# Fitting a nanobody to the helical face of a Bacillaceae hydrolase

How do you cover a protein surface where greasy side chains sit right beside charged ones? Burying the first kind is favorable, but burying the second strips away water that something must replace. A largely helical site on a hydrolase from Bacillaceae poses this problem for a 119-residue nanobody.

The target sequence: MERYTYYVTMETGQIHREPFDEQVKYYEVLASEHEIHEIERLFEELHNTEYSPDAYTSPLNEKKTQEHRNKQQLILDKIFVSIYELGTEPTKEEIRTMNGLNQRV

The starting nanobody: QLQLVESGGGLVQPGGSLRLSCEASGFTVSDYRMYWYRQAPGKQRELVAFITRQDATFYADSVKGRFTISRDNAKNTVYLQMNSLRPEDTAIYYCVTEEIRGSEATEYWGKGTPVTVSS

Predicted complex (target, then binder):
């Protein structure tokens, strides 16, 4: 299984074979194409939860809002765990020192 | 087929310790990412720790230095050693894994083991 260096952005959910913009924060991973597709699928899942009309909730529907945020956080956790597992040692170290892995989107 | 059974929770005073166990059946724990999550009543589920297939570990800032995740492959079991417990650690603790088959991922959750930290 061939592995290549990829650059993953959390802000846009885009994955590139080379840095696009030095002002954008990237996480560097060493991964197969299959492993990258798995991360892309997780970003698609995250995007679907963010665009849902149910994401716009009033104070009168707080339980549904909490369930929605819980779903988003679980998907974010899987994305970060994938980046951590596939990450270069600098990427792993950055994630180890990062405050707020459990932070909301 | 895949099953995760947590145990070791209970009532403990602040500053105390507990060791949670997660016994797995239907798969080998060293082949999978293993996670501990917790959820207090009315709160979002929170990632506490994970261990990768290469034994790299990670901890949420709220538990770093106090909790240790480990794996015993002979017993097919993952542990969470919880020291210096605080009332804020009160929650139901869940052992979690995922199975990736092709391009699909399925999460498997244990039933949870409750931990109460109170005087």
């Amino acid at each position: 299984m061939e592995r290549y260096t990829y650059y993953v952005t959390m802000e846009t959910g885009q994955i590139h074979r080379e840095p696009f913009d030095e002002q954008v924060k990237y996480y560097e991973v060493l991964a197969s194409e299959h492993e990258i597709h798995e991360i892309e699928r997780l970003f698609e899942e995250l995007h679907n939860t963010e665009y849902s009309p149910d994401a716009y909730t009033s104070p009168l529907n707080e339980k549904k809002t909490q369930e929605h945020r819980n779903k988003q956080q679980l998907i974010l956790d899987k994305i970060f765990v994938s980046i951590y597992e596939l990450g270069t040692e600098p990427t792993k170290e950055e994630i180890r020192t990062m405050n707020g892995l459990n932070q909301r989107v | 087929q895949l099953q995760l059974v947590e145990s070791g929770g209970g009532l403990v005073q602040p500053g105390g310790s507990l060791r949670l166990s997660c016994e797995a059946s239907g798969f080998t724990v060293s082949d999978y990412r293993m996670y501990w999550y917790r959820q207090a009543p009315g709160k979002q589920r929170e990632l506490v720790a994970f261990i990768t297939r290469q034994d790299a570990t990670f901890y949420a800032d709220s538990v770093k230095g106090r909790f240790t995740i480990s794996r015993d492959n002979a017993k097919n079991t993952v542990y969470l050693q919880m020291n210096s417990l605080r009332p804020e650690d009160t929650a139901i603790y869940y052992c979690v894994t995922e199975e990736i088959r092709g391009s699909e991922a399925t999460e498997y959750w244990g039933k949870g083991t409750p931990v109460t930290v109170s005087s």

Every structure and outcome here is computed by a predictive model, and none is measured. Numbering runs sequentially along each chain rather than following an antibody scheme. Each design makes swaps in the parent, the best nanobody so far.

## CDR1 and CDR2 along the central helix

The first design combines Y35E in CDR1 with T52N in CDR2. In the parent, Y35 rests on the target's V81, and T52 lies against the target's Y84 and E85. The variant is predicted to bind far less tightly, and no reliable arrangement of the complex emerges. A carboxylate beside valine may be costly, but the two swaps cannot be separated.

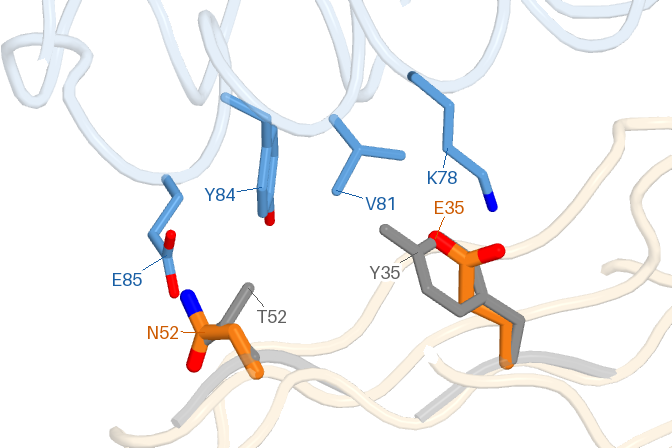
T52N and Y35E overlaid on the parent's pose, with old side chains gray, new ones orange, and target K78, V81, Y84 and E85 blue. Throughout, dashed lines are the polar contacts of just the one model drawn; the description keeps to bonds found in a majority of the models.

R33N changes a CDR1 arginine that touches target V81, hydrogen-bonds to S82 and forms a salt bridge with E85. The swap probably impairs binding severely, and the model cannot place the nanobody with confidence. Asparagine is short and neutral, so it presumably lacks the reach and charge to pair with that glutamate.

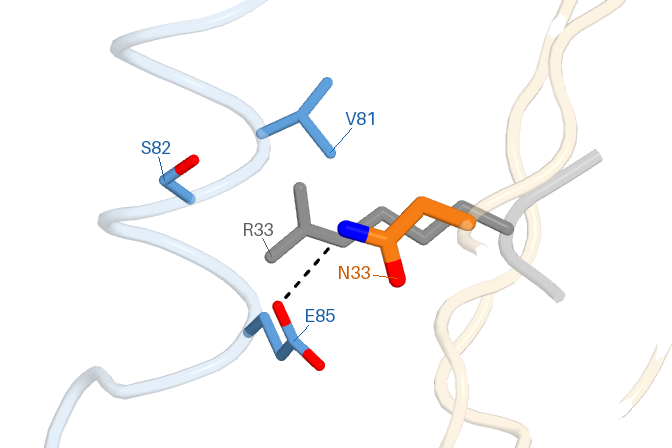
R33N beside target V81, S82 and E85.

F58W enlarges a CDR2 ring that sits among target Y84, I95, R96 and L101. Under F58W, predicted binding is better, and this design becomes the parent. Tryptophan lies against target Y84, I95 and G100 and hydrogen-bonds to the I95 backbone, although the nanobody's L47 loses its backbone bond to target N102. The likely advantage is that indole offers both a broad nonpolar face and an NH donor.

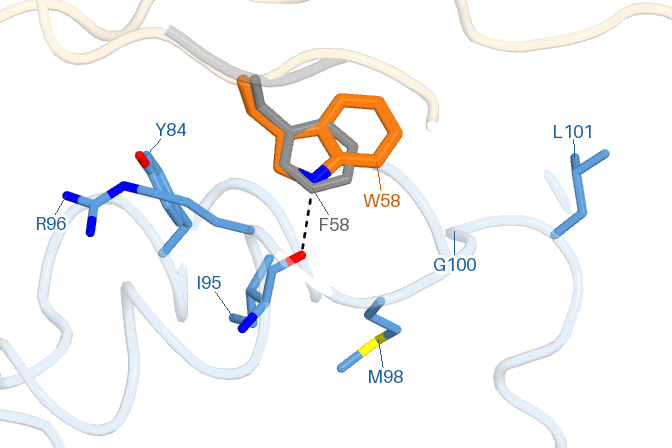
F58W among target Y84, I95, R96, G100 and L101.

## CDR2 and CDR3 across the site

The next design pairs R53Y with A105Y. In CDR2, R53 holds target E85 through a salt bridge and a backbone hydrogen bond, while A105 in CDR3 only grazes target E45 and K78. The modelled complex is weaker than the parent's. Y53 merely leans on target E85, the nanobody's T52, Q54 and E107 lose some packing, and Y105 settles against target L42 and E45. The new packing apparently cannot repay the lost charge pair.

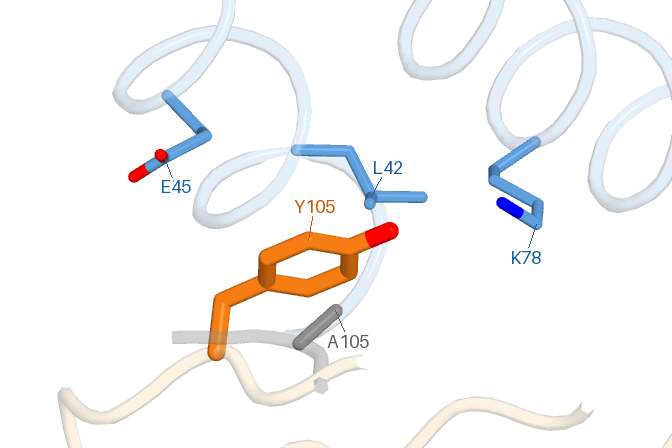
A105Y near target L42, E45 and K78.

T52K and I100K put lysines where T52 meets target Y84 and E85 and where CDR3's I100 meets target E38. Together they probably impair binding greatly, leaving no dependable model of the complex. A nearby glutamate does not guarantee that a long cation will fit, though either swap could be responsible.

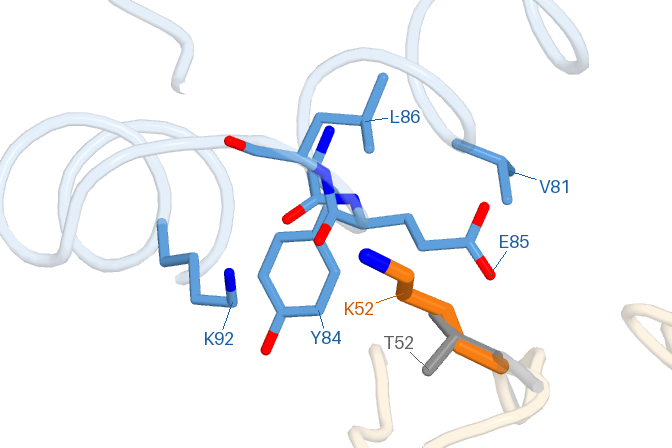
T52K overlaid on the parent's pose, near target V81, Y84, E85 and K92.

## CDR1 opposite the target's E85

R33K changes the shape of the cation that contacts target V81, hydrogen-bonds to S82 and pairs with E85. Predicted binding is essentially unaffected, so the parent keeps arginine. Lysine preserves the hydrogen bond and salt bridge, which probably explains the tie. Elsewhere, the nanobody's E98 gains a salt bridge to target R41.

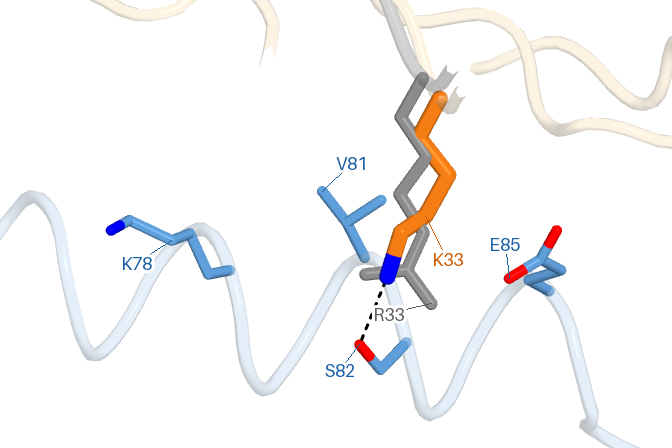
R33K with target K78, V81, S82 and E85.

R33Y offers the same target residues an aromatic ring in place of arginine. This variant is expected to bind much less tightly, and its position on the target is uncertain. A rigid, neutral ring seems a poor substitute for a flexible chain with a charged tip.

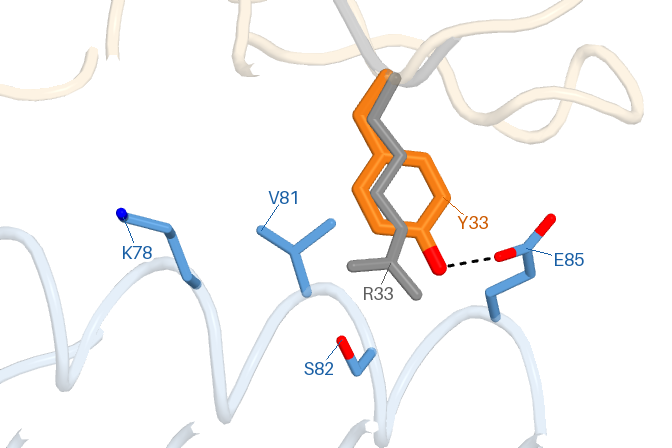
R33Y with target K78, V81, S82 and E85.

R33H replaces that salt-bridging arginine with a smaller, polar ring. It probably impairs binding. Histidine touches target V81 and hydrogen-bonds to E85, but the salt bridge and the bond to S82 disappear, as does the backbone bond between nanobody R53 and target E85. Being mostly uncharged at neutral pH, histidine likely does only part of arginine's job.

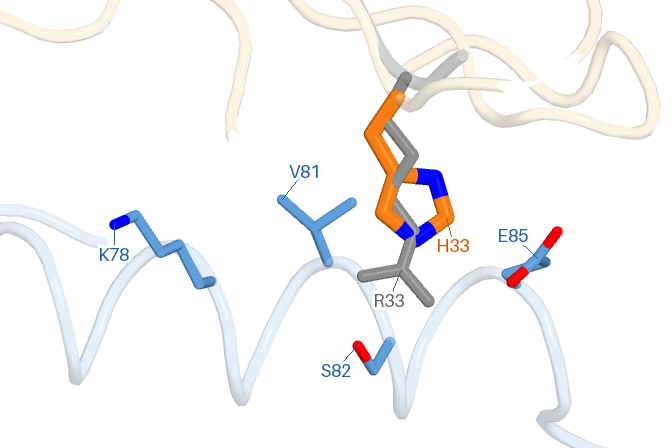
R33H with target K78, V81, S82 and E85.

## The CDR3 edge

E104T and E107D arrive together in CDR3. E104 has no consistent partner, whereas E107 lies against target L74 and K78 and forms a salt bridge with the lysine. With these swaps, computed binding is better, and both are carried forward. T104 brushes target R41, and D107 keeps the salt bridge while giving up the packing. A shorter acid may cost less flexibility when it pairs, but the contacts do not clearly explain the gain or assign it to either swap.

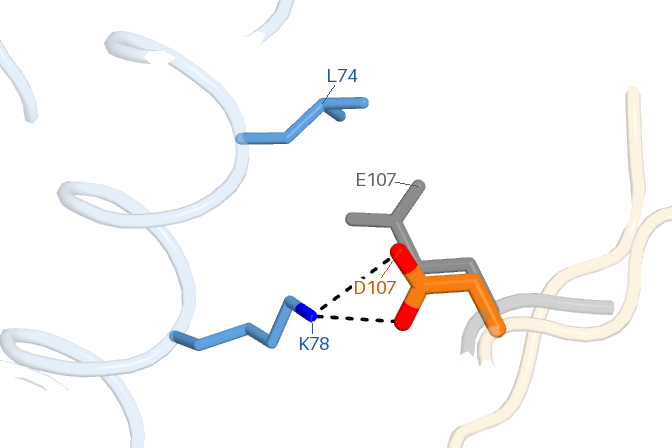
E107D beside target L74 and K78.

S103D puts an acid where a CDR3 serine skims target R41. The variant is predicted to bind about as tightly as the parent, which stays unchanged. Aspartate also only skims the arginine, suggesting that opposite charges this loosely associated add little.

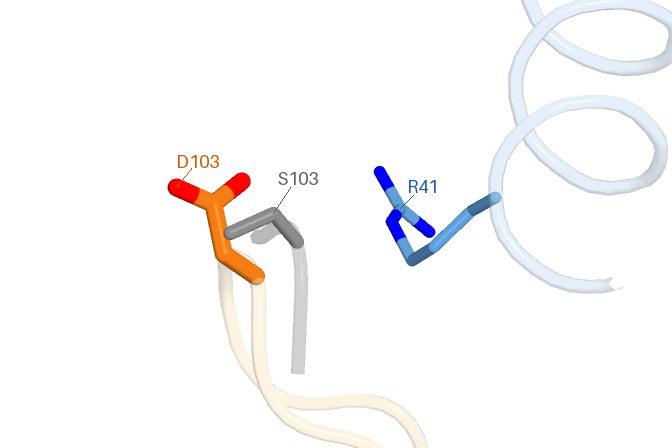
S103D near target R41.

## Around the target's V81 and E85

Q54L replaces a CDR2 glutamine that rests against target E85. The swap probably weakens binding. Leucine still touches the glutamate, while nearby packing shifts: the nanobody's R53 gains packing against target E85, its R33 loses it, and its A56 meets target Y84. A purely nonpolar side chain is plausibly a worse neighbor for a carboxylate than an amide is.

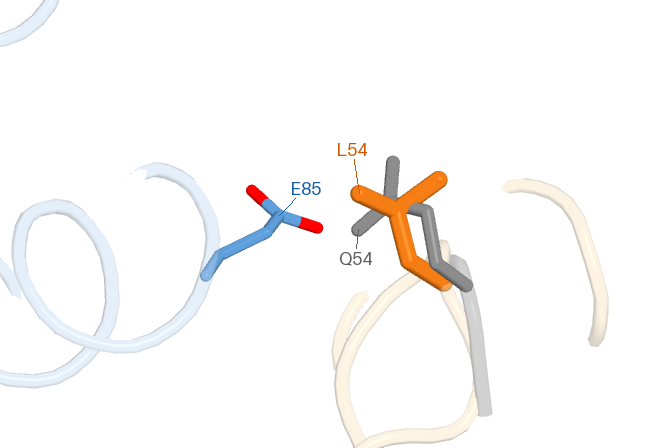
Q54L beside target E85.

F50S removes a CDR2 ring that spans target V81 and Y84. Under F50S, predicted binding is far worse, with no convincing docked structure. Serine is probably too small and polar to cover this hydrophobic patch.

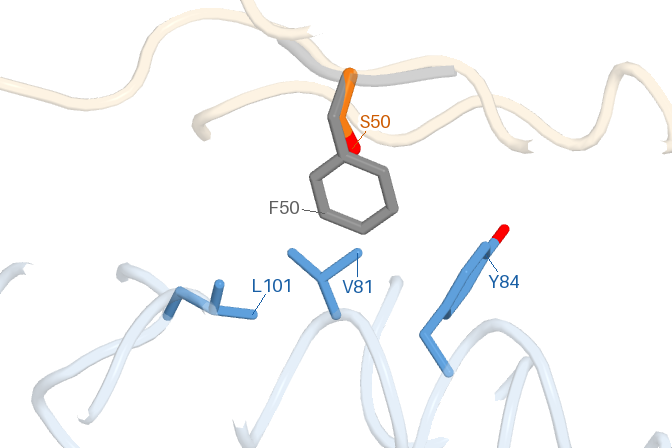
F50S overlaid on the parent's pose, with target V81, Y84 and L101.

R53Y now appears alone, replacing the arginine that makes a salt bridge and a backbone hydrogen bond with target E85. The modelled complex is far weaker than the parent's. Tyrosine touches the glutamate but makes neither interaction. The nanobody's R33 also loses packing there, despite new contacts from its R45 and D107 to target N70 and L74. This points to the charge at position 53 as important. A105Y may have softened the earlier loss, although the parents differ.

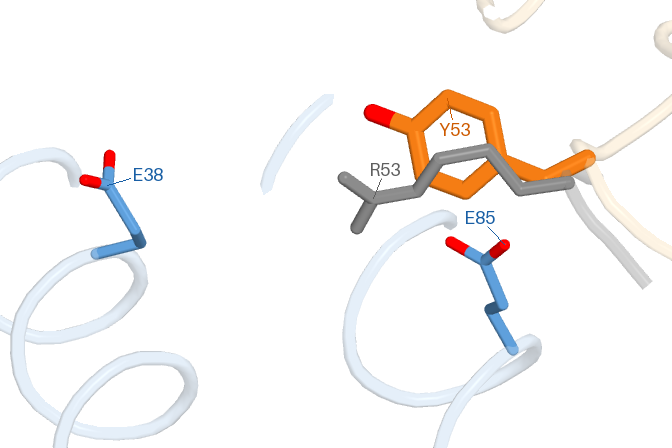
R53Y with target E38 and E85.

Y35R puts a cation where the CDR1 tyrosine covers target V81. It probably impairs binding badly, and the model finds no trustworthy placement. With the earlier design containing Y35E, this suggests that the spot suits an aromatic ring better than a charge of either sign.

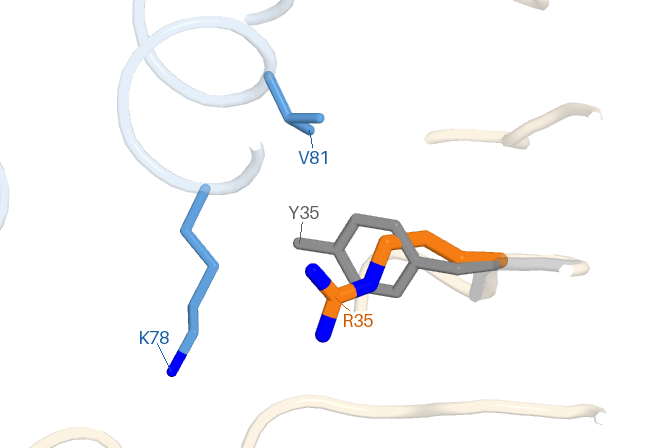
Y35R overlaid on the parent's pose, near target K78 and V81.

R33K returns, now in a parent carrying T104 and D107. Here arginine touches target V81, S82 and E85, with its usual hydrogen bond and salt bridge. Under R33K, predicted binding is better, and the design becomes the parent. Lysine keeps those polar interactions and its packing against target V81 and E85. The contacts do not reveal why a previously neutral swap now helps, but its effect may depend on the surrounding sequence.

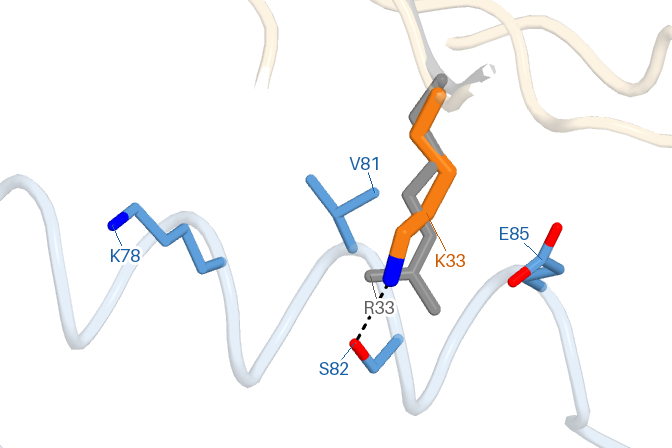
R33K beside target K78, V81, S82 and E85.

## The flanks of CDR2 and CDR3

Y59S trims a CDR2 tyrosine that makes no lasting contact with the target. The variant is expected to bind about as tightly as the parent and is not kept. Serine finds no steady partner either, so this side chain probably contributes little to the interface.

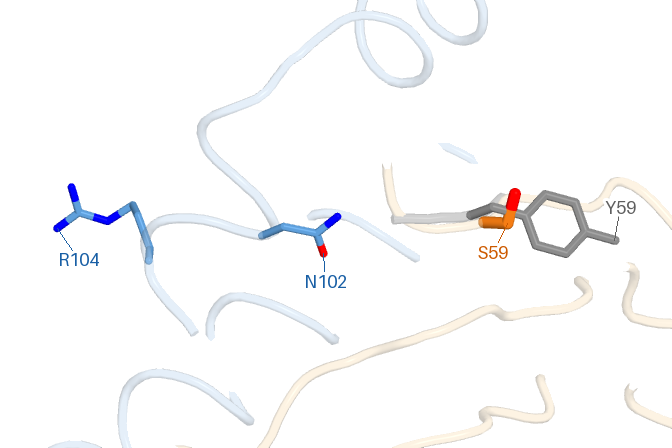
Y59S with target N102 and R104.

E98S removes a CDR3 acid that lies against target K78 and forms a salt bridge with it, but also sits near the like charge of target E45. The swap probably impairs binding sharply, and the complex can no longer be modelled with confidence. The attraction to lysine appears to matter more than any repulsion from glutamate.

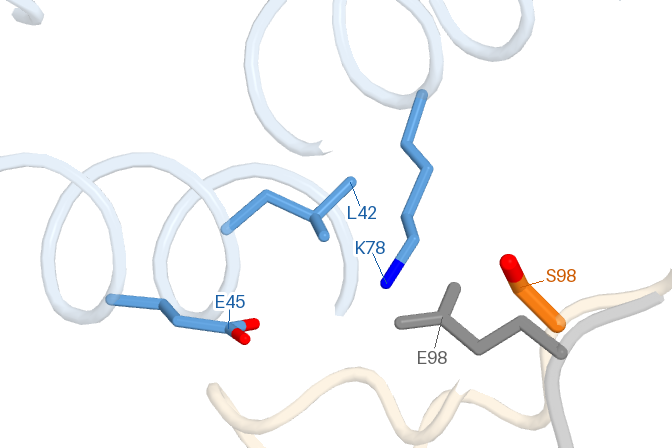
E98S overlaid on the parent's pose, with target L42, E45 and K78.

## The whole interface

The best design carries R33K, F58W, E104T and E107D. It is predicted to bind far better than the start, with moderate confidence in the modelled interface.

Its sequence: QLQLVESGGGLVQPGGSLRLSCEASGFTVSDYKMYWYRQAPGKQRELVAFITRQDATWYADSVKGRFTISRDNAKNTVYLQMNSLRPEDTAIYYCVTEEIRGSTATDYWGKGTPVTVSS

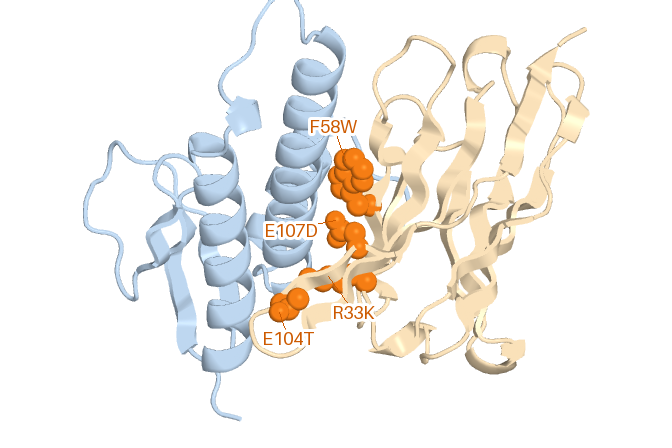
The final complex, with the target pale blue, the nanobody pale orange, and side chains that differ from the start as orange spheres.

The predictions favor an aromatic center bordered by matched charges. The nanobody's Y35 and F50 cover target V81, with F50 extending to target Y84, and tryptophan at position 58 suits the patch around target Y84 and I95. Framework residues Y37 and W109 cover target L74, though neither is varied here.

Around target E85, the favored nanobody has a flexible cation at 33 (lysine in the final sequence), arginine at 53 and polar glutamine at 54. Facing target K78, it has glutamate at 98 and an acid at 107, where aspartate is favored in combination with threonine at 104. Positions 59 and 103 tolerate the swaps tried.

The predictions argue against shrinking or charging the aromatic center, neutralizing nanobody positions 33, 53 or 98, making 54 greasy, or placing lysines at 52 and 100 together.